# Mutations in an antibody Fv against a Trypanosoma RRM domain-containing protein

The starting design was an antibody Fv whose heavy chain (HC) and light chain (LC) sat across a helix and neighboring strand of the target, an RRM domain-containing protein from Trypanosoma. All structures and binding outcomes here were computed, not measured.

Target sequence: MSNRVCIRCPNSVSDEQALLRICSSFGDITDFSLLNSTSGSTTECAFQVEYEEAEDAVAAAGNMNGMEFDGSHLRVFVMRTGK

Starting design: VH: QVQLPESGPRLVKPSETLSLTCSVSGESIGSGFQLWTWIRQHPGKGLEWIGNIDPKGGTKYSPSLKTRLTISIDTSKNQFYLRLNSATAADTAVYYCARLGVTISKLKGKFHLSTVWGQGTTVTVSS VL: DIVMTQSPLSLPVTPGEPASISCRSSQSLLLGKYKNLIDWYLQKPGQSPQLLIYLVSRRASGVPDRFSGSGSGTYFTLKISRVEAEDVGVYYCMQALGSRGTFGQGTKVEIK

Modelled complex:
Amino acid sequence: MSNRVCIRCPNSVSDEQALLRICSSFGDITDFSLLNSTSGSTTECAFQVEYEEAEDAVAAAGNMNGMEFDGSHLRVFVMRTGK
Amino acid sequence: QVQLPESGPRLVKPSETLSLTCSVSGESIGSGFQLWTWIRQHPGKGLEWIGNIDPKGGTKYSPSLKTRLTISIDTSKNQFYLRLNSATAADTAVYYCARLGVTISKLKGKFHLSTVWGQGTTVTVSS
Amino acid sequence: DIVMTQSPLSLPVTPGEPASISCRSSQSLLLGKYKNLIDWYLQKPGQSPQLLIYLVSRRASGVPDRFSGSGSGTYFTLKISRVEAEDVGVYYCMQALGSRGTFGQGTKVEIK
């Protein structure tokens, strides 16, 4: 069970701070990475967020998946360890 | 320590442009995810959010000021700016710049929200 | 436009007693399935504002545990369990969703 969450955005995210604040509401964050800032749809995560507790990662994914943000809908899921 | 002094003319004539500079020290404004924010406070009144700019130049503006408002950033000078066109007496206020954003704590490796505010500068719009 | 309405606007207190300030939004501030993003600030006399509470209920660094926040949807509360003389000033709630800010009118807390 991973404690990391992948966030995919169909468009470039223009408000990273708002996204970080939303993610922080689910628990303590120990790592945050902006992985792809190029515009357009991609199959890669735009952001990865690591929570201290795996249960918080599950809660974040469950609450944020499909959420409207910045004019589009987020795809958010818990990442698998080791692939 | 991070400091955000505001500067600019203290007296602005009606119809002219109100222009302020926030000079940031102790942190680079071109990196990270901080929101570089302008807030004002009219005499005897509460705080009013004006708008913000991120390190990439993305802006958000108060709807009531949007048509007259420009916020810009110059990362090479480590400054961000407020321009409010067509000033009126209603724009008389104390103007604050602020840094808002999530910051990693070096001691524990956890993200936390912190803010830094400038000391404020009074701008009077009067003939 | 979201309007944030604070109550009371003036709150005289006796040191050692509790205090409670409410903040109501004109619209629900829920985003997805979780709590709204409400911050609380204190502006002490002659000073710039300082952050007290963020994300409804999380205390900012260095803020004493006598301060607490709660609420969801359209109604939010800041409580001070025992007021101290240093707590005087104007308290503001602020919605911060989507990087757009809106402050309440402020609540002036002062010693009776």

Residues were numbered sequentially along each chain, and those without an HC or LC label belong to the target. HC Phe33, HC Leu35 and HC Val102 gathered around Glu16, Gln17 and Leu20 at the start of the helix, while HC Phe111 lay against the strand. Farther along, LC Asp39 formed a salt bridge with Arg21, and LC Tyr34 rested on a nonpolar patch. HC Lys110 and LC Arg58 both paired with Asp28 in the loop after the helix.

## The acidic loop and the start of the helix

The first candidate combined HC Lys110→Asn with LC Gly98→Asn and was expected to be a weaker binder than the starting design. HC Lys110 had formed salt bridges with Asp28 and Glu52, whereas LC Gly98 had only grazed Asp15 and Ala18. The candidate could not be placed reliably on the target. Losing a positive charge beside these carboxylates was a plausible cause, although the mutations were not separated.

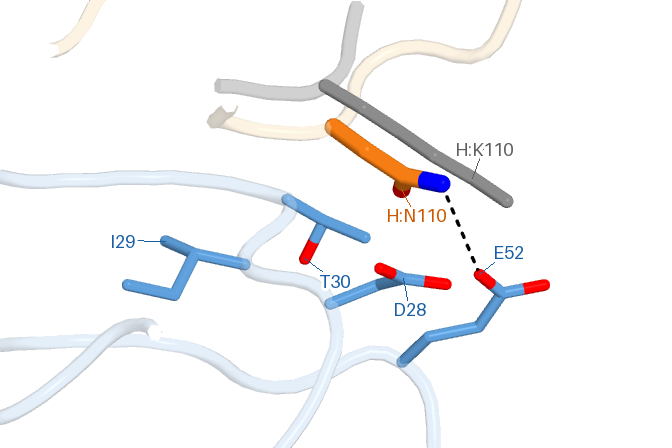
HC Lys110→Asn near Asp28 and Glu52, with the old side chain in gray, the new one in orange and target residues in blue. The close-ups each come from a single predicted structure, whose polar contacts are dashed; the text goes by what most predictions agree on, which may be fewer bonds.

HC Phe33→Leu with HC Gln34→Glu was predicted to be harmless but brought no gain, so the starting design remained the best design so far. HC Leu33 kept the backbone hydrogen bond to Gln17 and the packing against Glu16 and Leu34, trading contact with Phe32 for Gln17. HC position 34 stayed at the fringe of Gln17, and LC Leu37 gained contact with Arg21. An aromatic ring thus appeared dispensable at HC position 33.

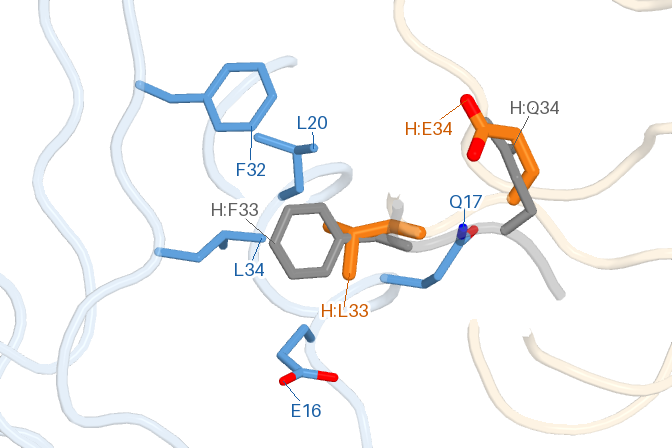
HC Phe33→Leu and HC Gln34→Glu beside Glu16, Gln17, Phe32 and Leu34 of the target.

## The nonpolar patch and the flanks of the helix

Pairing LC Tyr34→Gly with LC Ala96→Ile was computed to be neutral. The tyrosine's contacts with Ile22, Phe26 and Met67 disappeared, as did the hydrogen bond from LC Arg58 to the Ser24 backbone. However, LC Lys35 now lay against Ile22 and Phe26 and hydrogen-bonded to Ser25, which may have compensated. LC Ile96, like the alanine, only brushed Arg21.

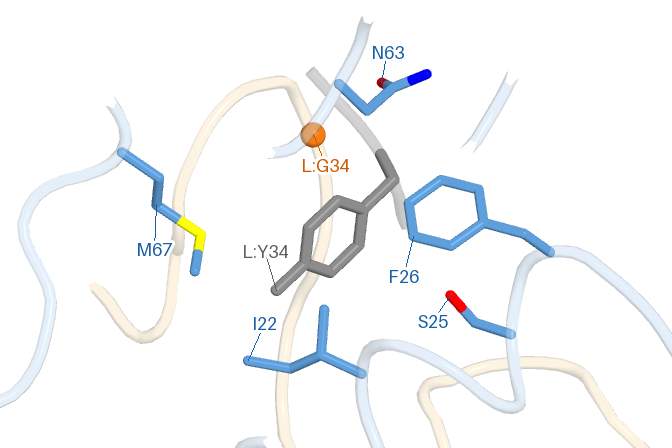
LC Tyr34→Gly opposite Ile22, Phe26 and Met67.

A candidate carrying HC Asp54→Ser and LC Gly98→Pro was expected to bind about as well as the starting design. The serine removed a negative charge close to Glu16 but made no lasting contact of its own. The proline remained as marginal to Asp15 and Ala18 as the glycine had been. Any relief of charge repulsion produced no net advantage in this pairing.

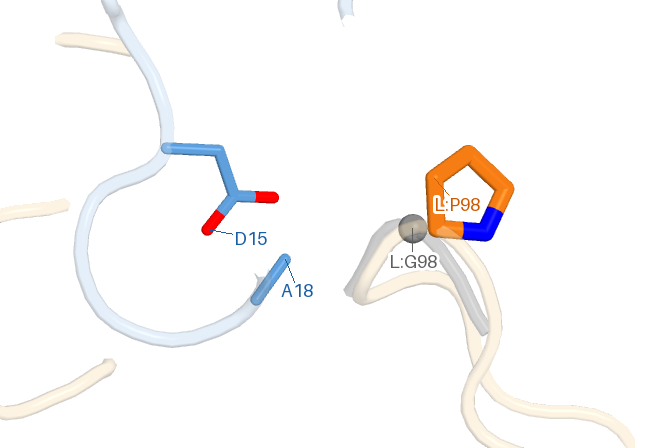
LC Gly98→Pro next to Asp15 and Ala18.

LC Tyr34→Leu together with LC Arg58→Gln was predicted to be harmful. No dependable model of this complex emerged. The tyrosine had covered the nonpolar patch, and the arginine had bridged to Asp28 while hydrogen-bonding to the Ser24 backbone. Because even glycine had been tolerated at LC position 34, the lost salt bridge seemed the likelier explanation.

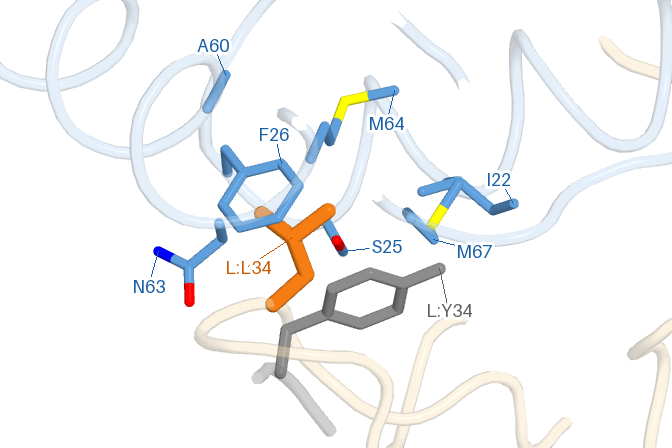
LC Tyr34→Leu, laid onto the earlier design's pose, with Ile22, Phe26 and Met67.

The single mutation LC Tyr34→Glu was predicted to be harmless. Glutamate gave up the packing on Ile22, Phe26 and Met67 and only skimmed Asn63. Meanwhile, LC Lys33 hydrogen-bonded to the Gly62 backbone, LC Lys35 met Phe26, and LC Leu55 met Ser25. Neighboring residues again seemed able to make up for the ring, but the mutation was not kept.

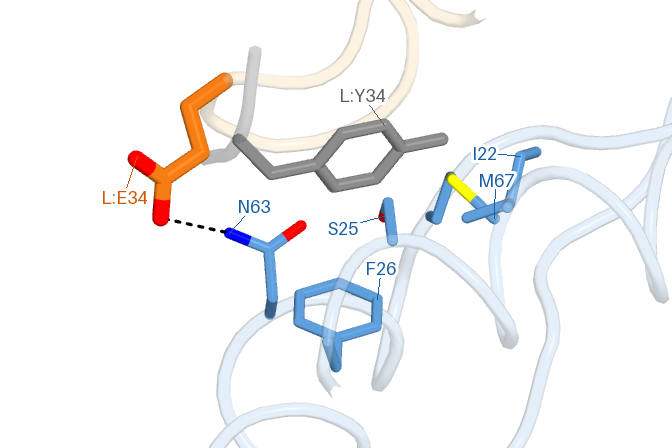
LC Tyr34→Glu among Ile22, Phe26, Asn63 and Met67.

Combining HC Phe33→Leu with LC Leu37→Trp was computed to be unfavorable. The phenylalanine had lain against Glu16, Phe32 and Leu34, and LC Leu37 had just reached Arg21; the positions of their replacements were uncertain. Since HC Leu33 had been tolerated earlier, the bulky tryptophan may have crowded the space around Arg21.

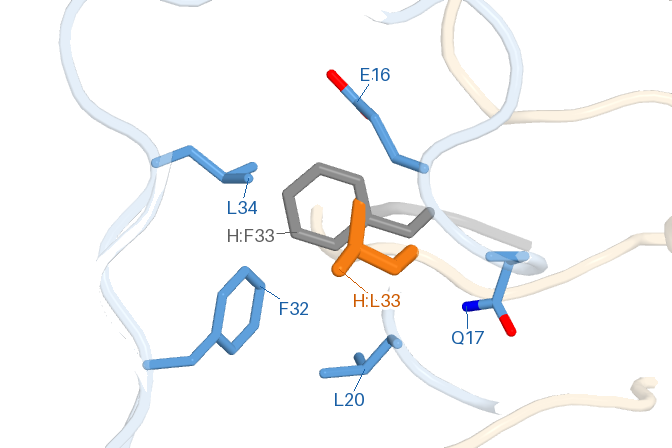
HC Phe33→Leu with Glu16, Gln17, Phe32 and Leu34 of the target.

## The middle of the helix and the adjacent strand

With HC Phe33→Leu and HC Val102→Phe, the next candidate was expected to be a stronger binder, and it became the best design so far. HC Val102 had packed against Leu20 alone, whereas the phenylalanine extended across Leu20, Arg21 and Ser24. HC Leu33 retained Glu16 and Phe32 but lost Leu34, and both positions kept their backbone hydrogen bonds to Gln17. Broader coverage of the helix offered a reasonable explanation, though the gain belonged to the pair, and both mutations were carried forward.

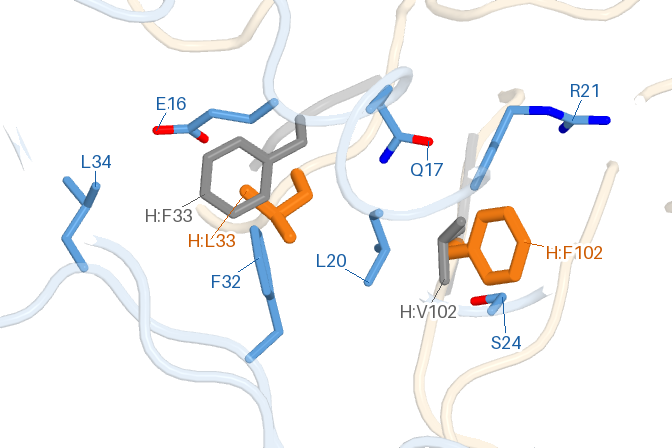
HC Phe33→Leu and HC Val102→Phe along Glu16, Gln17, Leu20, Arg21 and Ser24.

Adding HC Gly101→Leu to that design was computed to be neutral. Despite its size, the leucine made no more than glancing contact with Gln17, as the glycine had. HC Leu113 gained packing against Arg21 while LC Leu31 lost it against Ile22, and the glycine was retained.

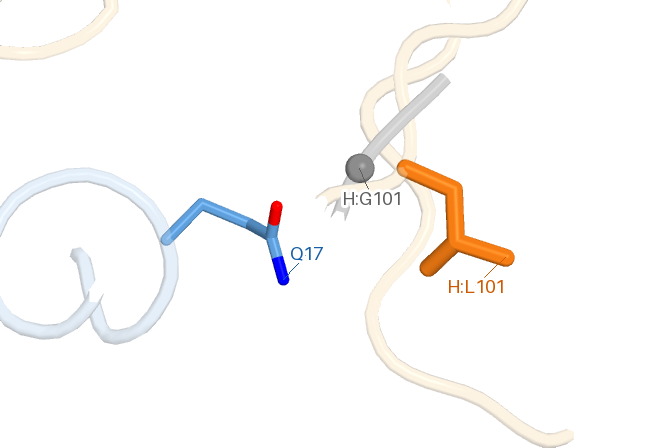
HC Gly101→Leu beside Gln17.

HC Phe111→Lys with LC Leu55→Val was expected to give a weaker binder. HC Phe111 had contacted Leu20 and the stretch from Ile29 to Phe32, with a backbone-to-backbone hydrogen bond to Ile29, while LC Leu55 had rested on Ser24. The new arrangement could not be modelled with confidence. A flexible, charged lysine was probably a poor substitute for the ring on this largely nonpolar surface, although the shorter valine may also have contributed.

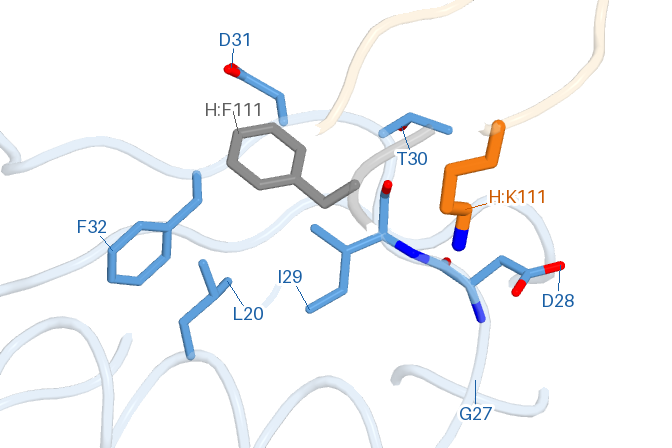
HC Phe111→Lys, laid onto the earlier design's pose, with Leu20, Ile29, Asp31 and Phe32.

The combination of HC Phe102→Tyr and HC Leu113→Lys was predicted to be very harmful. The phenylalanine had spanned Leu20, Arg21 and Ser24, and the leucine had sat at the edge of Arg21. Without a trustworthy pose, the cause could only be inferred. The lysine may have been repelled by Arg21, or the tyrosine hydroxyl may have been buried without a partner.

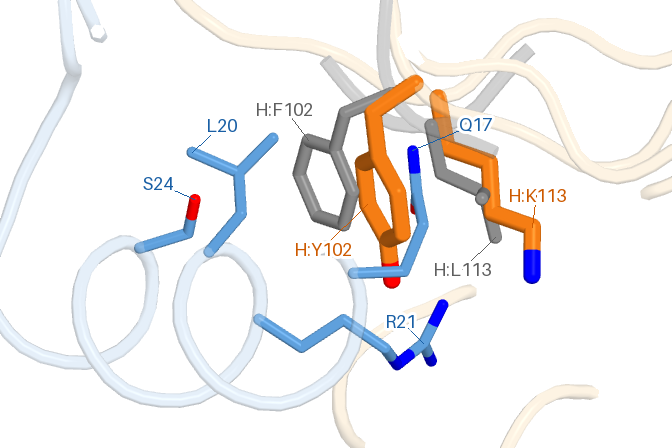
HC Phe102→Tyr and HC Leu113→Lys, laid onto the earlier design's pose, near Leu20, Arg21 and Ser24.

## Around Asp15, Gln17 and Arg21

On its own, LC Gly98→Gln was computed to be strongly favorable, and it was incorporated into the best design so far. The glutamine itself made only light contact with Asp15, Ala18 and Asp70, where the glycine had grazed Asp15, Ala18 and Arg21. Elsewhere, HC Lys60 gained a salt bridge with Asp15, LC Ser99 hydrogen-bonded to the Ala18 backbone, and LC Lys33 packed against Asn63. The benefit therefore appeared indirect, perhaps arising from a shift in how the loops sat.

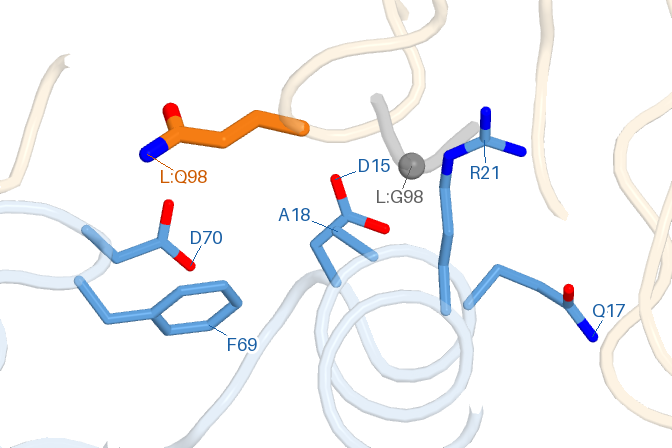
LC Gly98→Gln near Asp15, Ala18 and Asp70.

The LC Ile38→Gln candidate was expected to be a much weaker binder. The isoleucine had scarcely reached Arg21, and the mutant had no reliable placement, so contacts did not explain the result. A polar side chain here might have disturbed the support for neighboring LC Asp39, the salt-bridge partner of Arg21.

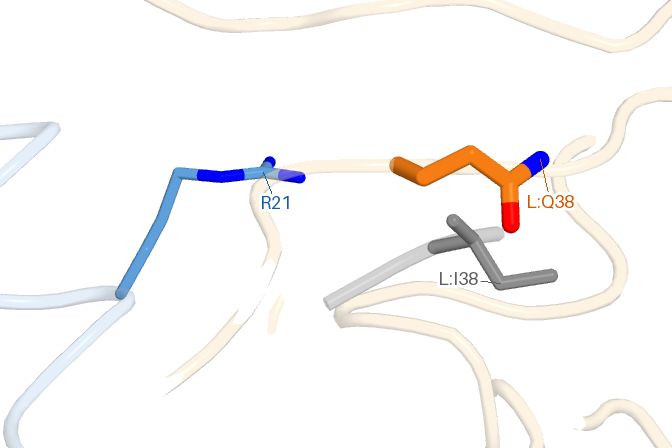
LC Ile38→Gln with Arg21.

Together, HC Leu35→His and LC Gly32→Arg were predicted to be helpful, and both entered the best design so far. The histidine preserved the leucine's packing against Gln17 and added a hydrogen bond to Asp15. LC position 32 had no persistent target contact before or after, and the recently gained contacts with Asn63 and the Ala18 backbone were lost. Histidine plausibly suited this polar site better, but its effect was not isolated.

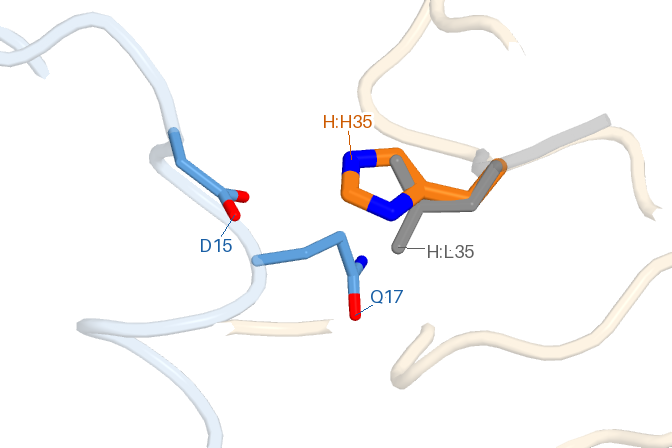
HC Leu35→His beside Asp15 and Gln17.

HC Gly58→Asp with HC Gly101→Asn was computed to make little difference and was not adopted. The aspartate just reached Ser14, where the glycine had made no stable contact, and the asparagine turned a light touch on Gln17 into packing. HC Lys56 also hydrogen-bonded to the Ser14 backbone. The cost of stripping water from polar groups may have offset these additions.

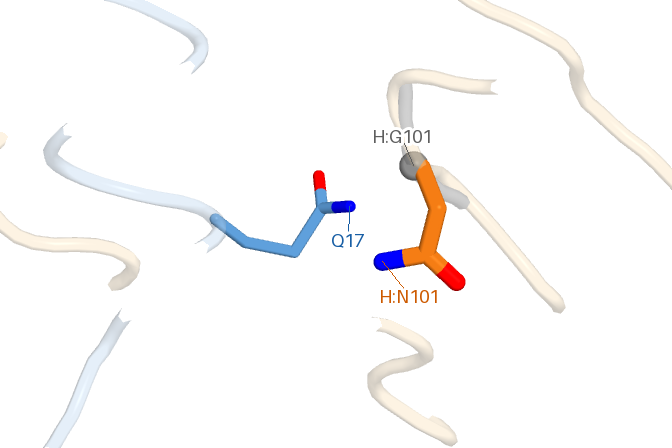
HC Gly101→Asn next to Gln17.

## The helix face and Asp28

Introducing HC Phe102→Trp and HC Lys110→Phe was computed to be unfavorable. The tryptophan kept the phenylalanine's contacts and added packing on Gln17. HC Phe110 still lay against Asp28 but could not form the salt bridges with Asp28 and Glu52. HC Ile104 gained contact with Thr30, and LC Leu37 exchanged its backbone hydrogen bond to Arg21 for packing. The lost charge seemed the likelier liability, consistent with the earlier candidate carrying HC Asn110.

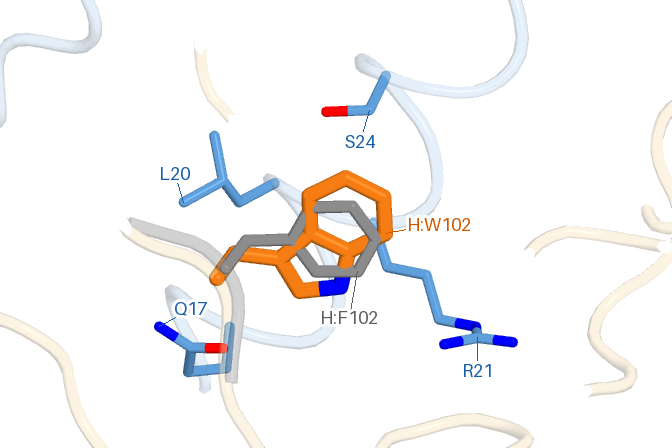
HC Phe102→Trp against Gln17, Leu20, Arg21 and Ser24.

## The interface as a whole

The best design overall carried HC Phe33→Leu, HC Leu35→His, HC Val102→Phe, LC Gly32→Arg and LC Gly98→Gln. It was expected to be a much stronger binder than the starting design, and its interface was modelled with confidence.

Final design: VH: QVQLPESGPRLVKPSETLSLTCSVSGESIGSGLQHWTWIRQHPGKGLEWIGNIDPKGGTKYSPSLKTRLTISIDTSKNQFYLRLNSATAADTAVYYCARLGFTISKLKGKFHLSTVWGQGTTVTVSS VL: DIVMTQSPLSLPVTPGEPASISCRSSQSLLLRKYKNLIDWYLQKPGQSPQLLIYLVSRRASGVPDRFSGSGSGTYFTLKISRVEAEDVGVYYCMQALQSRGTFGQGTKVEIK

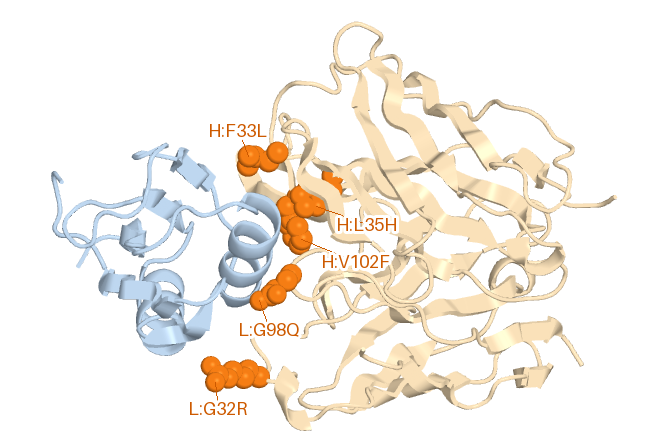
The whole final complex, with the target in pale blue, the binder in pale orange and side chains that differ from the start as orange spheres.

The predictions favored a nonpolar center, with phenylalanine at HC position 102 over Leu20, Arg21 and Ser24 and at HC position 111 against the strand. Complementary charges surrounded it: HC Lys110 and LC Arg58 at Asp28, HC Lys56 at Glu16, HC Lys60 at Asp15, and LC Asp39 at Arg21. Near Asp15, they favored glutamine at LC position 98, the only gain traced to a single mutation, and possibly histidine at HC position 35. HC position 33 accepted leucine, and LC position 34 did not need a ring.

The predictions argued most directly against glutamine in place of LC Ile38. Paired mutations also suggested keeping the positive charges facing Asp28 and the ring at HC position 111, and avoiding lysine at HC position 113 or tryptophan at LC position 37, both beside Arg21.